The target was a thioredoxin-like fold domain-containing protein from an unclassified Sulfurospirillum. Its binding site was mostly helical, with acidic and basic side chains surrounding a hydrophobic patch, and it took in one neighbouring strand.

Target sequence: MYVLKLFLRVAFVFFISSHTVFAQNYELKCVAEKALKEKKLLLISVVSENCYFCKKMDKDVFSNKRVIKKIHKQYERIAIIAGVESIPNFLHVEAYPTNFLIDPKTFNIIDEYVGYIGAKDFLELLDMVYKLEMSHKNVEND

Starting nanobody sequence: QVQLQESGGGLVQAGGSLRLSCAASGSIDDSSLMGWYRQAPGKQREFVAISMSRRKRYAGSVKGRFTISRDNAKNTVYLQMNSLEPEDTAVYYCNVFTDDDQYWGQGTQVTVSA

A model of the two together, with the target as the first chain:
């Protein structure tokens, strides 16, 4: 009786874990496919609840119209709240906020920004990485 | 439209220096990406260096030996190449990325002899 109850508990936990990971991988894969089709990169923002600098970036950067326009043109963005949502396994996050610029084809991390970055700097970094990556991909296709 | 004219290539002995220049026609502001790629025979064109705004980035193989700089008044980007090695032999291409538009130069040959 205990062995059967333990086995059912372990199987249930594995099922929930696997289903959650599959749903997150499917969403990420769909967003990556959209990014590839539209010649964009991925931007994954990892934040936490009650994070002062996360809220400060939301106010100063992600609500900035120039940044919004740049992201919409060059990136597909996903925001992940640690502790509420699972962080994809290939992302190693030790501080919040952390912003990852990712190749949607390979999932290689192109750039990683730990902590607060202001709107002017963030816009410049996004634009530089996008232009560099698109120049690189253009020469690979020649 | 932007047209690019490269200069400064040539033959140099290993350990020597060259300075490449790329002049762009039209209005190129500080926020435009300007940079250099190179292509050795039988290889793909590879990144060398870029400058955009106050930011610079280098390929690992040239870091510490090459320096990129800009003269925005002349719409010109430079590549100072020091401690040249035979492996630096390639055609060097100027690249300019304004907003959504990307432009390439015709290339300049750099040959580093042993």
């Amino acid at each position: 009786m205990y062995v059967l109850k333990l086995f059912l508990r372990v199987a249930f936990v594995f099922f929930i874990s696997s289903h959650t990971v599959f749903a997150q991988n499917y969403e990420l894969k769909c967003v990556a496919e959209k990014a590839l089709k539209e010649k964009k990169l991925l931007l994954i923002s990892v934040v936490s609840e009650n994070c002062y600098f996360c809220k400060k970036m939301d106010k100063d950067v992600f609500s900035n119209k120039r940044v919004i326009k740049k992201i919409h043109k060059q990136y597909e963005r996903i925001a992940i709240i640690a502790g509420v949502e699972s962080i994809p396994n290939f992302l190693h996050v030790e501080a919040y906020p952390t912003n990852f610029l990712i190749d949607p084809k390979t999932f290689n991390i192109i750039d990683e920004y730990v902590g607060y970055i202001g709107a002017k700097d963030f816009l410049e970094l996004l634009d530089m990485v996008y232009k560099l990556e698109m120049s690189h991909k253009n020469v690979e296709n020649d | 439209q932007v047209q690019l004219q490269e200069s400064g290539g040539g033959l140099v002995q290993a350990g020597g220096s060259l300075r490449l220049s790329c002049a762009a026609s039209g209005s190129i502001d500080d926020s435009s990406l300007m940079g250099w790629y190179r292509q050795a025979p039988g290889k793909q064109r590879e990144f060398v260096a870029i400058s955009m705004s106050r930011r610079k980035r280098y390929a690992g193989s040239v870091k510490g030996r090459f320096t990129i700089s800009r003269d925005n008044a002349k719409n010109t980007v430079y590549l100072q190449m020091n401690s040249l090695e035979p492996e630096d032999t390639a055609v060097y291409y100027c690249n300019v990325f304004t907003d959504d538009d990307q432009y390439w130069g015709q290339g300049t040959q750099v040959t580093v002899s042993a």

All structures and binding effects described here were predicted by computation, and none was measured in a laboratory. Residues are numbered sequentially along each chain, not by an antibody scheme. Each design was built on, and compared with, the best one so far, called the template. Substitutions were always in the nanobody.

The first design carried R57K in CDR2, where the arginine had formed a salt bridge with target D111 and packed against M128. It was inferior by the score. The lysine rested on target L132 and kept neither earlier contact, so the lost charge pair was the likely cost.

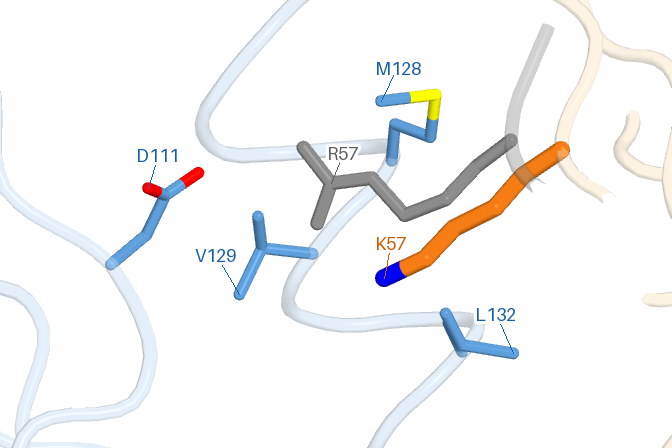
R57K near target D111, M128 and L132, with the old side chain gray, the new one orange and target residues blue. Each close-up shows one of several predicted models, with close polar atoms joined by dashes; some don't hold up in repeat predictions, and the text doesn't count them.

R55G removed a CDR2 side chain that had made salt bridges with target D121 and E124 and lain across L125 and M128. By the score, this design was far inferior, and no reliable binding pose emerged. The interface probably needed a large side chain to cover this part of the helix.

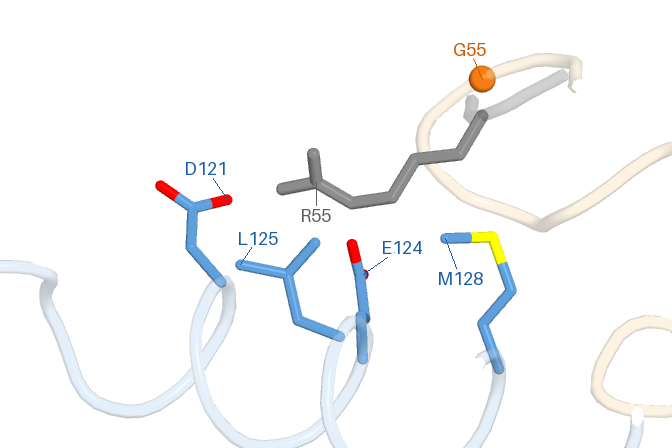
R55G, laid onto the template's pose, with target D121, E124, L125 and M128.

D100K reversed the charge of a CDR3 residue that had no consistent contact with the target. The result was inferior by the score. The lysine found no steady partner either, although nanobody Q102 gained a hydrogen bond to target N138. These contacts did not explain the loss, but repulsion from nearby target K73 was one possibility.

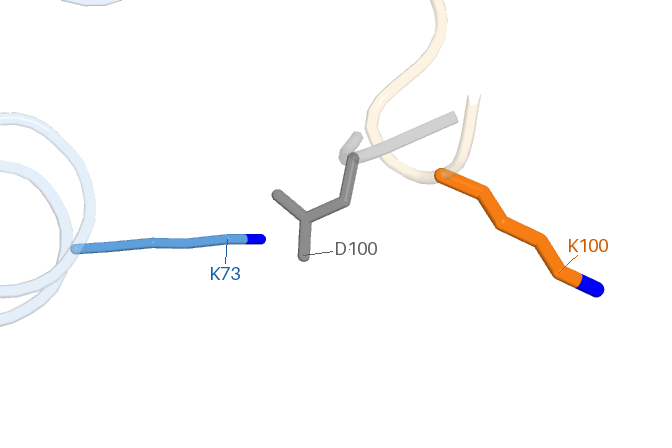
D100K near target K73.

M52G, S53D and F97Y came together. In CDR2, M52 had packed against target E124, D127 and M128, and S53 had grazed E124. In CDR3, F97 had lain against target K131 and M134. This design was superior by the score and became the template.

G52 only skimmed the target, D53 made a backbone hydrogen bond to target E124, and Y97 packed against K131 and S135 while hydrogen bonding to the latter. Nanobody L33 shifted from target K131 to M128, R54 gained packing on K120 and D121, and some framework contacts lapsed. The new hydrogen bonds may have helped, but no single substitution could be credited.

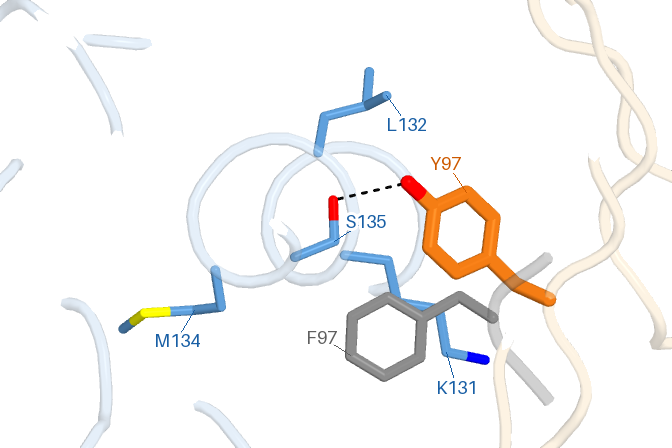
F97Y with target K131, M134 and S135.

S51P replaced a CDR2 serine that had only brushed target M128. The score placed it far below the template, and no dependable pose was found. Proline restricts the backbone and lacks an amide hydrogen, so it may have distorted the start of the loop.

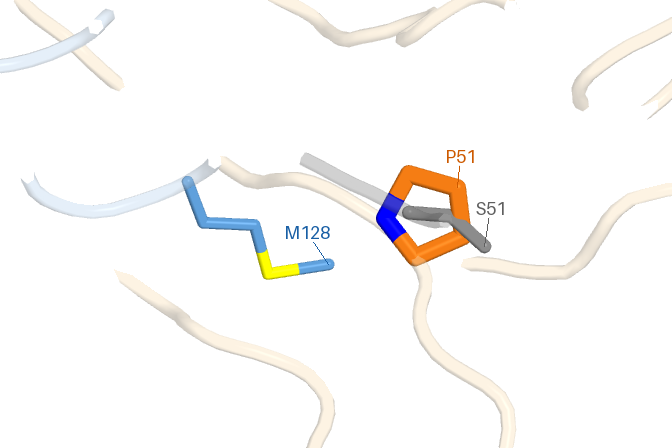
S51P, laid onto the template's pose, beside target M128.

Y97L exchanged the tyrosine that had packed against target K131 and S135 and hydrogen bonded to S135. This design was inferior by the score. Leucine kept only the K131 contact. Among other shifts, nanobody D99 came close to the like-charged target D127, and R55 lost its salt bridge to D121. Tyrosine's reach and hydroxyl group probably suited this spot better than a shorter, purely nonpolar side chain.

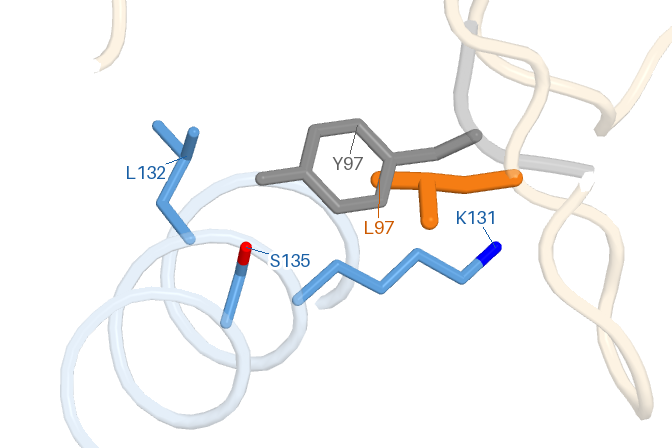
Y97L with target K131, L132 and S135.

The next design combined L33I, G52N and R57F. In CDR1, L33 had packed against target D127 and M128, while G52 had skimmed E124 and M128 and R57 had paired with D111. It proved far inferior by the score and had no convincing pose. Phenylalanine could not replace the salt bridge, but the altered shapes at 33 and 52 may also have contributed.

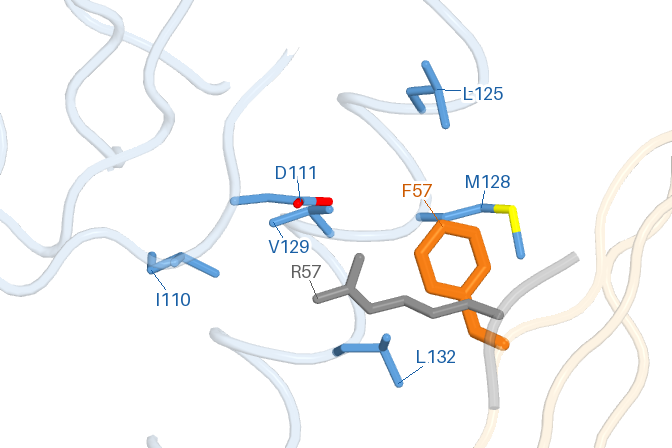
R57F with target D111, L125, M128 and L132.

G52D, R55Q and R57N were then made together. G52 had sat lightly against target E124 and M128, and R57 had paired with D111. R55 had covered D121, L125 and M128, with a salt bridge to D121 and a backbone hydrogen bond to E124. By the score the design was far inferior, and its pose was uncertain. Shrinking two large cationic side chains while adding an acid beside an acidic surface was a plausible cause, though the effects could not be separated.

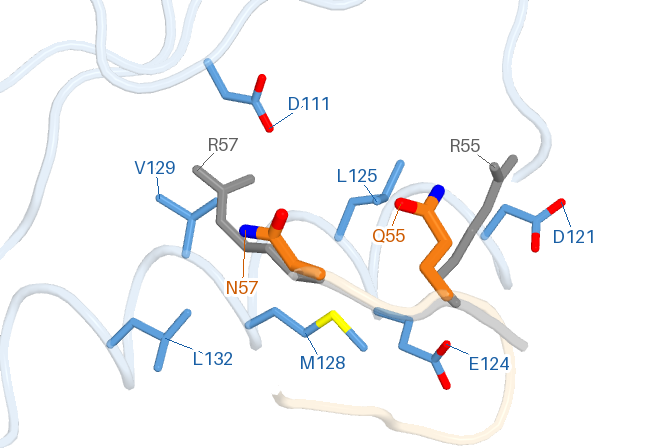
R55Q and R57N, laid onto the template's pose, with target D111, D121, E124 and M128.

Another design joined L33A, I50L and D53R. L33 had packed against target D127 and M128, I50 against M128 and L132, and D53 had made its backbone hydrogen bond to E124. The combination was far inferior by the score, with no settled pose. It may have loosened the packing around M128 or put a positive charge too near target K120.

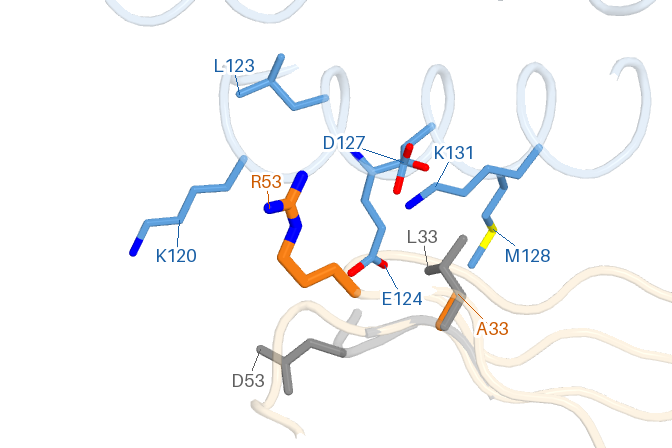
L33A and D53R, laid onto the template's pose, with target K120, E124, D127 and M128.

R57V put a short, branched side chain in place of the arginine paired with target D111. The outcome was inferior by the score. Valine made only glancing contact with target M128 and L132, while nanobody R55 lost its hold on D121 and Y97 its packing on S135. Giving up the salt bridge for so little nonpolar contact was probably a poor exchange.

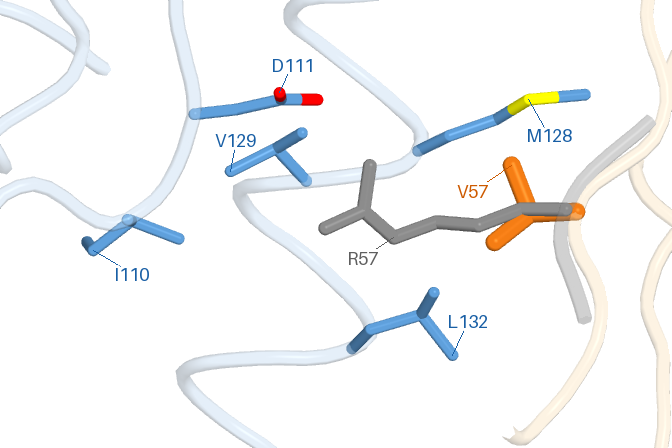
R57V with target D111, M128 and L132.

G52A added a methyl group where glycine had skimmed target E124 and M128. The design was about level with the template by the score and was not carried forward. Alanine packed against E124, and nanobody D53 gained a salt bridge to target K120, but R55 lost its own to D121. The gains and losses seemed to cancel.

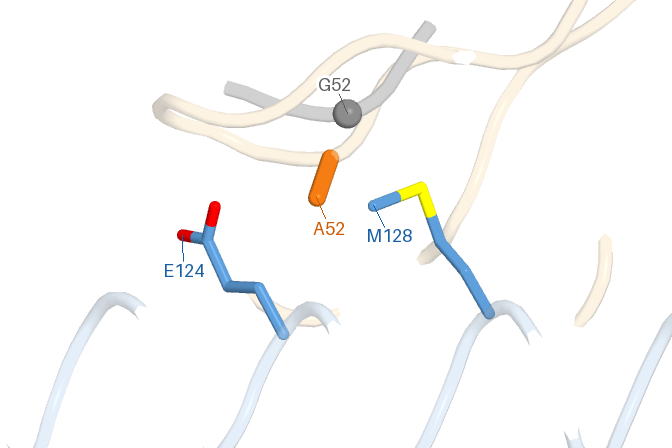
G52A with target E124 and M128.

R57K was made again, now on the template containing G52, D53 and Y97, where the arginine still paired with target D111. Here it was superior by the score, and this design became the template. The lysine kept the salt bridge and added packing against target M128. Its value apparently depended on the surrounding residues, which this time allowed its charge to reach D111.

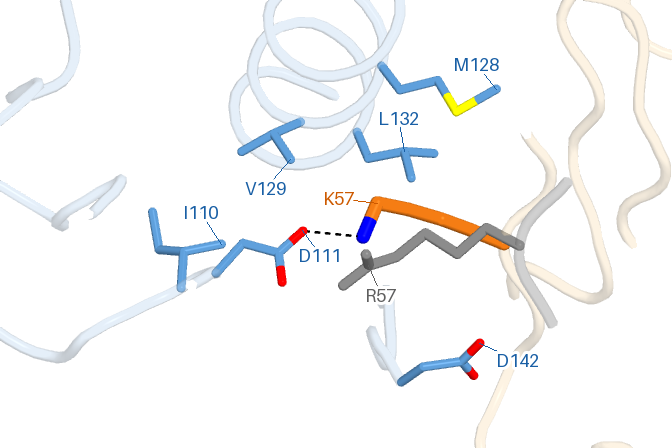
R57K with target D111, M128 and L132.

R55F replaced the arginine that had covered target D121, L125 and M128, paired with D121 and made a backbone hydrogen bond to E124. By the score this design was superior, and it took over as the template. The ring packed against D121, E124 and L125, and the backbone bond survived. Nanobody D53 gained a salt bridge to target K120 as R54 lost its packing there. Set beside the glycine result, this suggested that position 55 needed bulk more than charge.

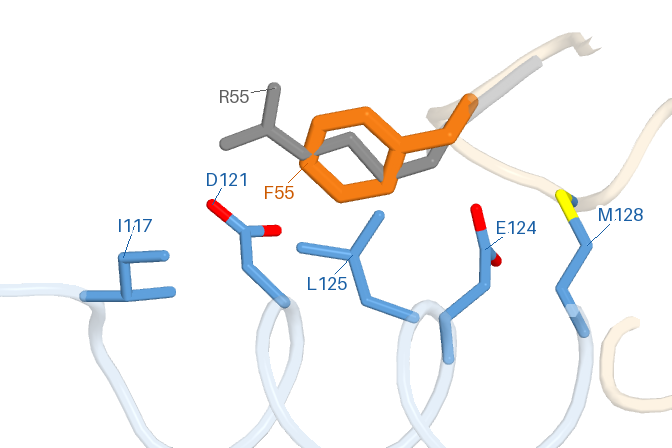
R55F with target D121, E124, L125 and M128.

L33E introduced an acid where leucine had packed against target D127 and M128. It was far inferior by the score. The glutamate still touched M128 and even formed a salt bridge with target K131, but it lay close to the negative D127. That repulsion, together with the cost of stripping water from a charged group, probably outweighed the new pair.

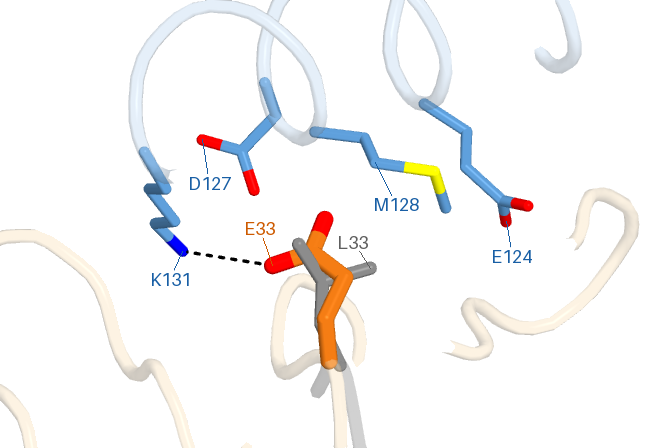
L33E with target D127, M128 and K131.

K57L, D99N and D100N removed three charges at once. K57 had paired with target D111 and packed against M128 and L132, D99 had grazed K70, K73 and K131, and D100 had by now formed a salt bridge with K73. The score marked the design as far inferior, and no trustworthy pose was obtained. Losing the partners of both D111 and K73 was a likely reason, although the share of each substitution was unknown.

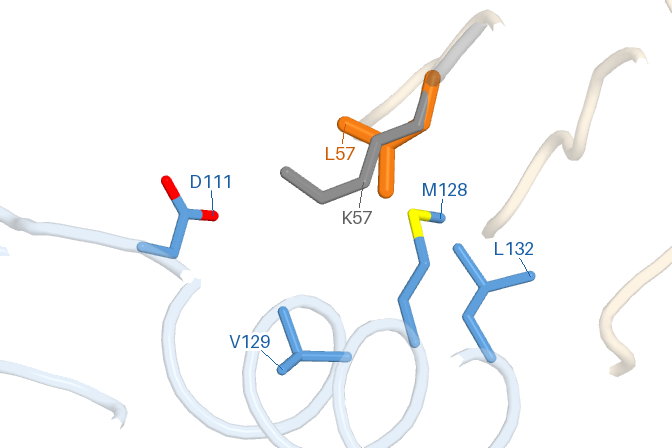
K57L, laid onto the template's pose, with target D111, M128 and L132.

K57V changed only the lysine that had paired with target D111 and lain against M128 and L132. This design was far inferior by the score and lacked a credible pose. As with the earlier valine, the side chain was probably too short to pack well, and it offered D111 no counter-charge.

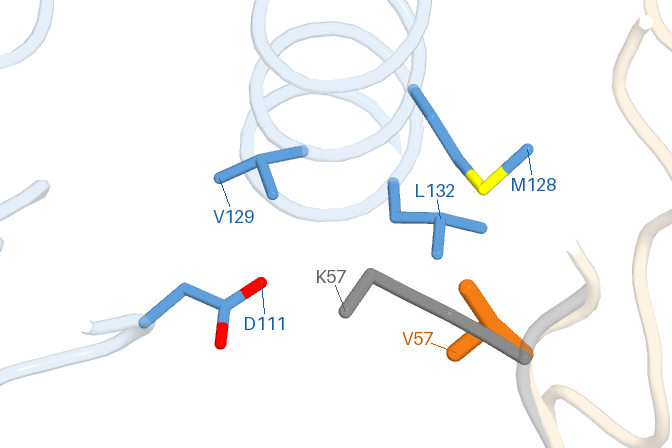
K57V, laid onto the template's pose, with target D111, M128 and L132.

The best design overall was the one completed by R55F, carrying M52G, S53D, R55F, R57K and F97Y. It was far superior to the starting nanobody by the score, and its interface was predicted with confidence.

Final nanobody sequence: QVQLQESGGGLVQAGGSLRLSCAASGSIDDSSLMGWYRQAPGKQREFVAISGDRFKKYAGSVKGRFTISRDNAKNTVYLQMNSLEPEDTAVYYCNVYTDDDQYWGQGTQVTVSA

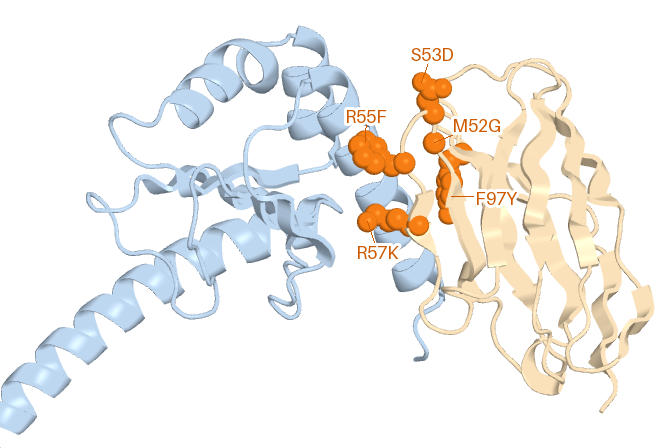
The final complex, with the target pale blue, the nanobody pale orange and the side chains that differ from the start as orange spheres.

Taken together, the predictions favored nonpolar packing around target M128 and L132, supplied by nanobody L33, I50 and the framework residue F47, with matched charges at the edges. CDR2 carried much of the interface. Position 57 did best with a long, positive side chain that reached target D111, and position 55 with a large one, preferably phenylalanine, lying over D121, E124 and L125. Nanobody D53 and R54 paired with target K120 and D121, respectively, while glycine and alanine served about equally at 52. In CDR3, tyrosine was preferred to leucine at 97, where it met target K131 and S135, and aspartate to lysine at 100, opposite K73.

The predictions disfavored an acid at 33 beside target D127, proline at 51, glycine at 55, and any change at 57 that gave up the salt bridge to D111.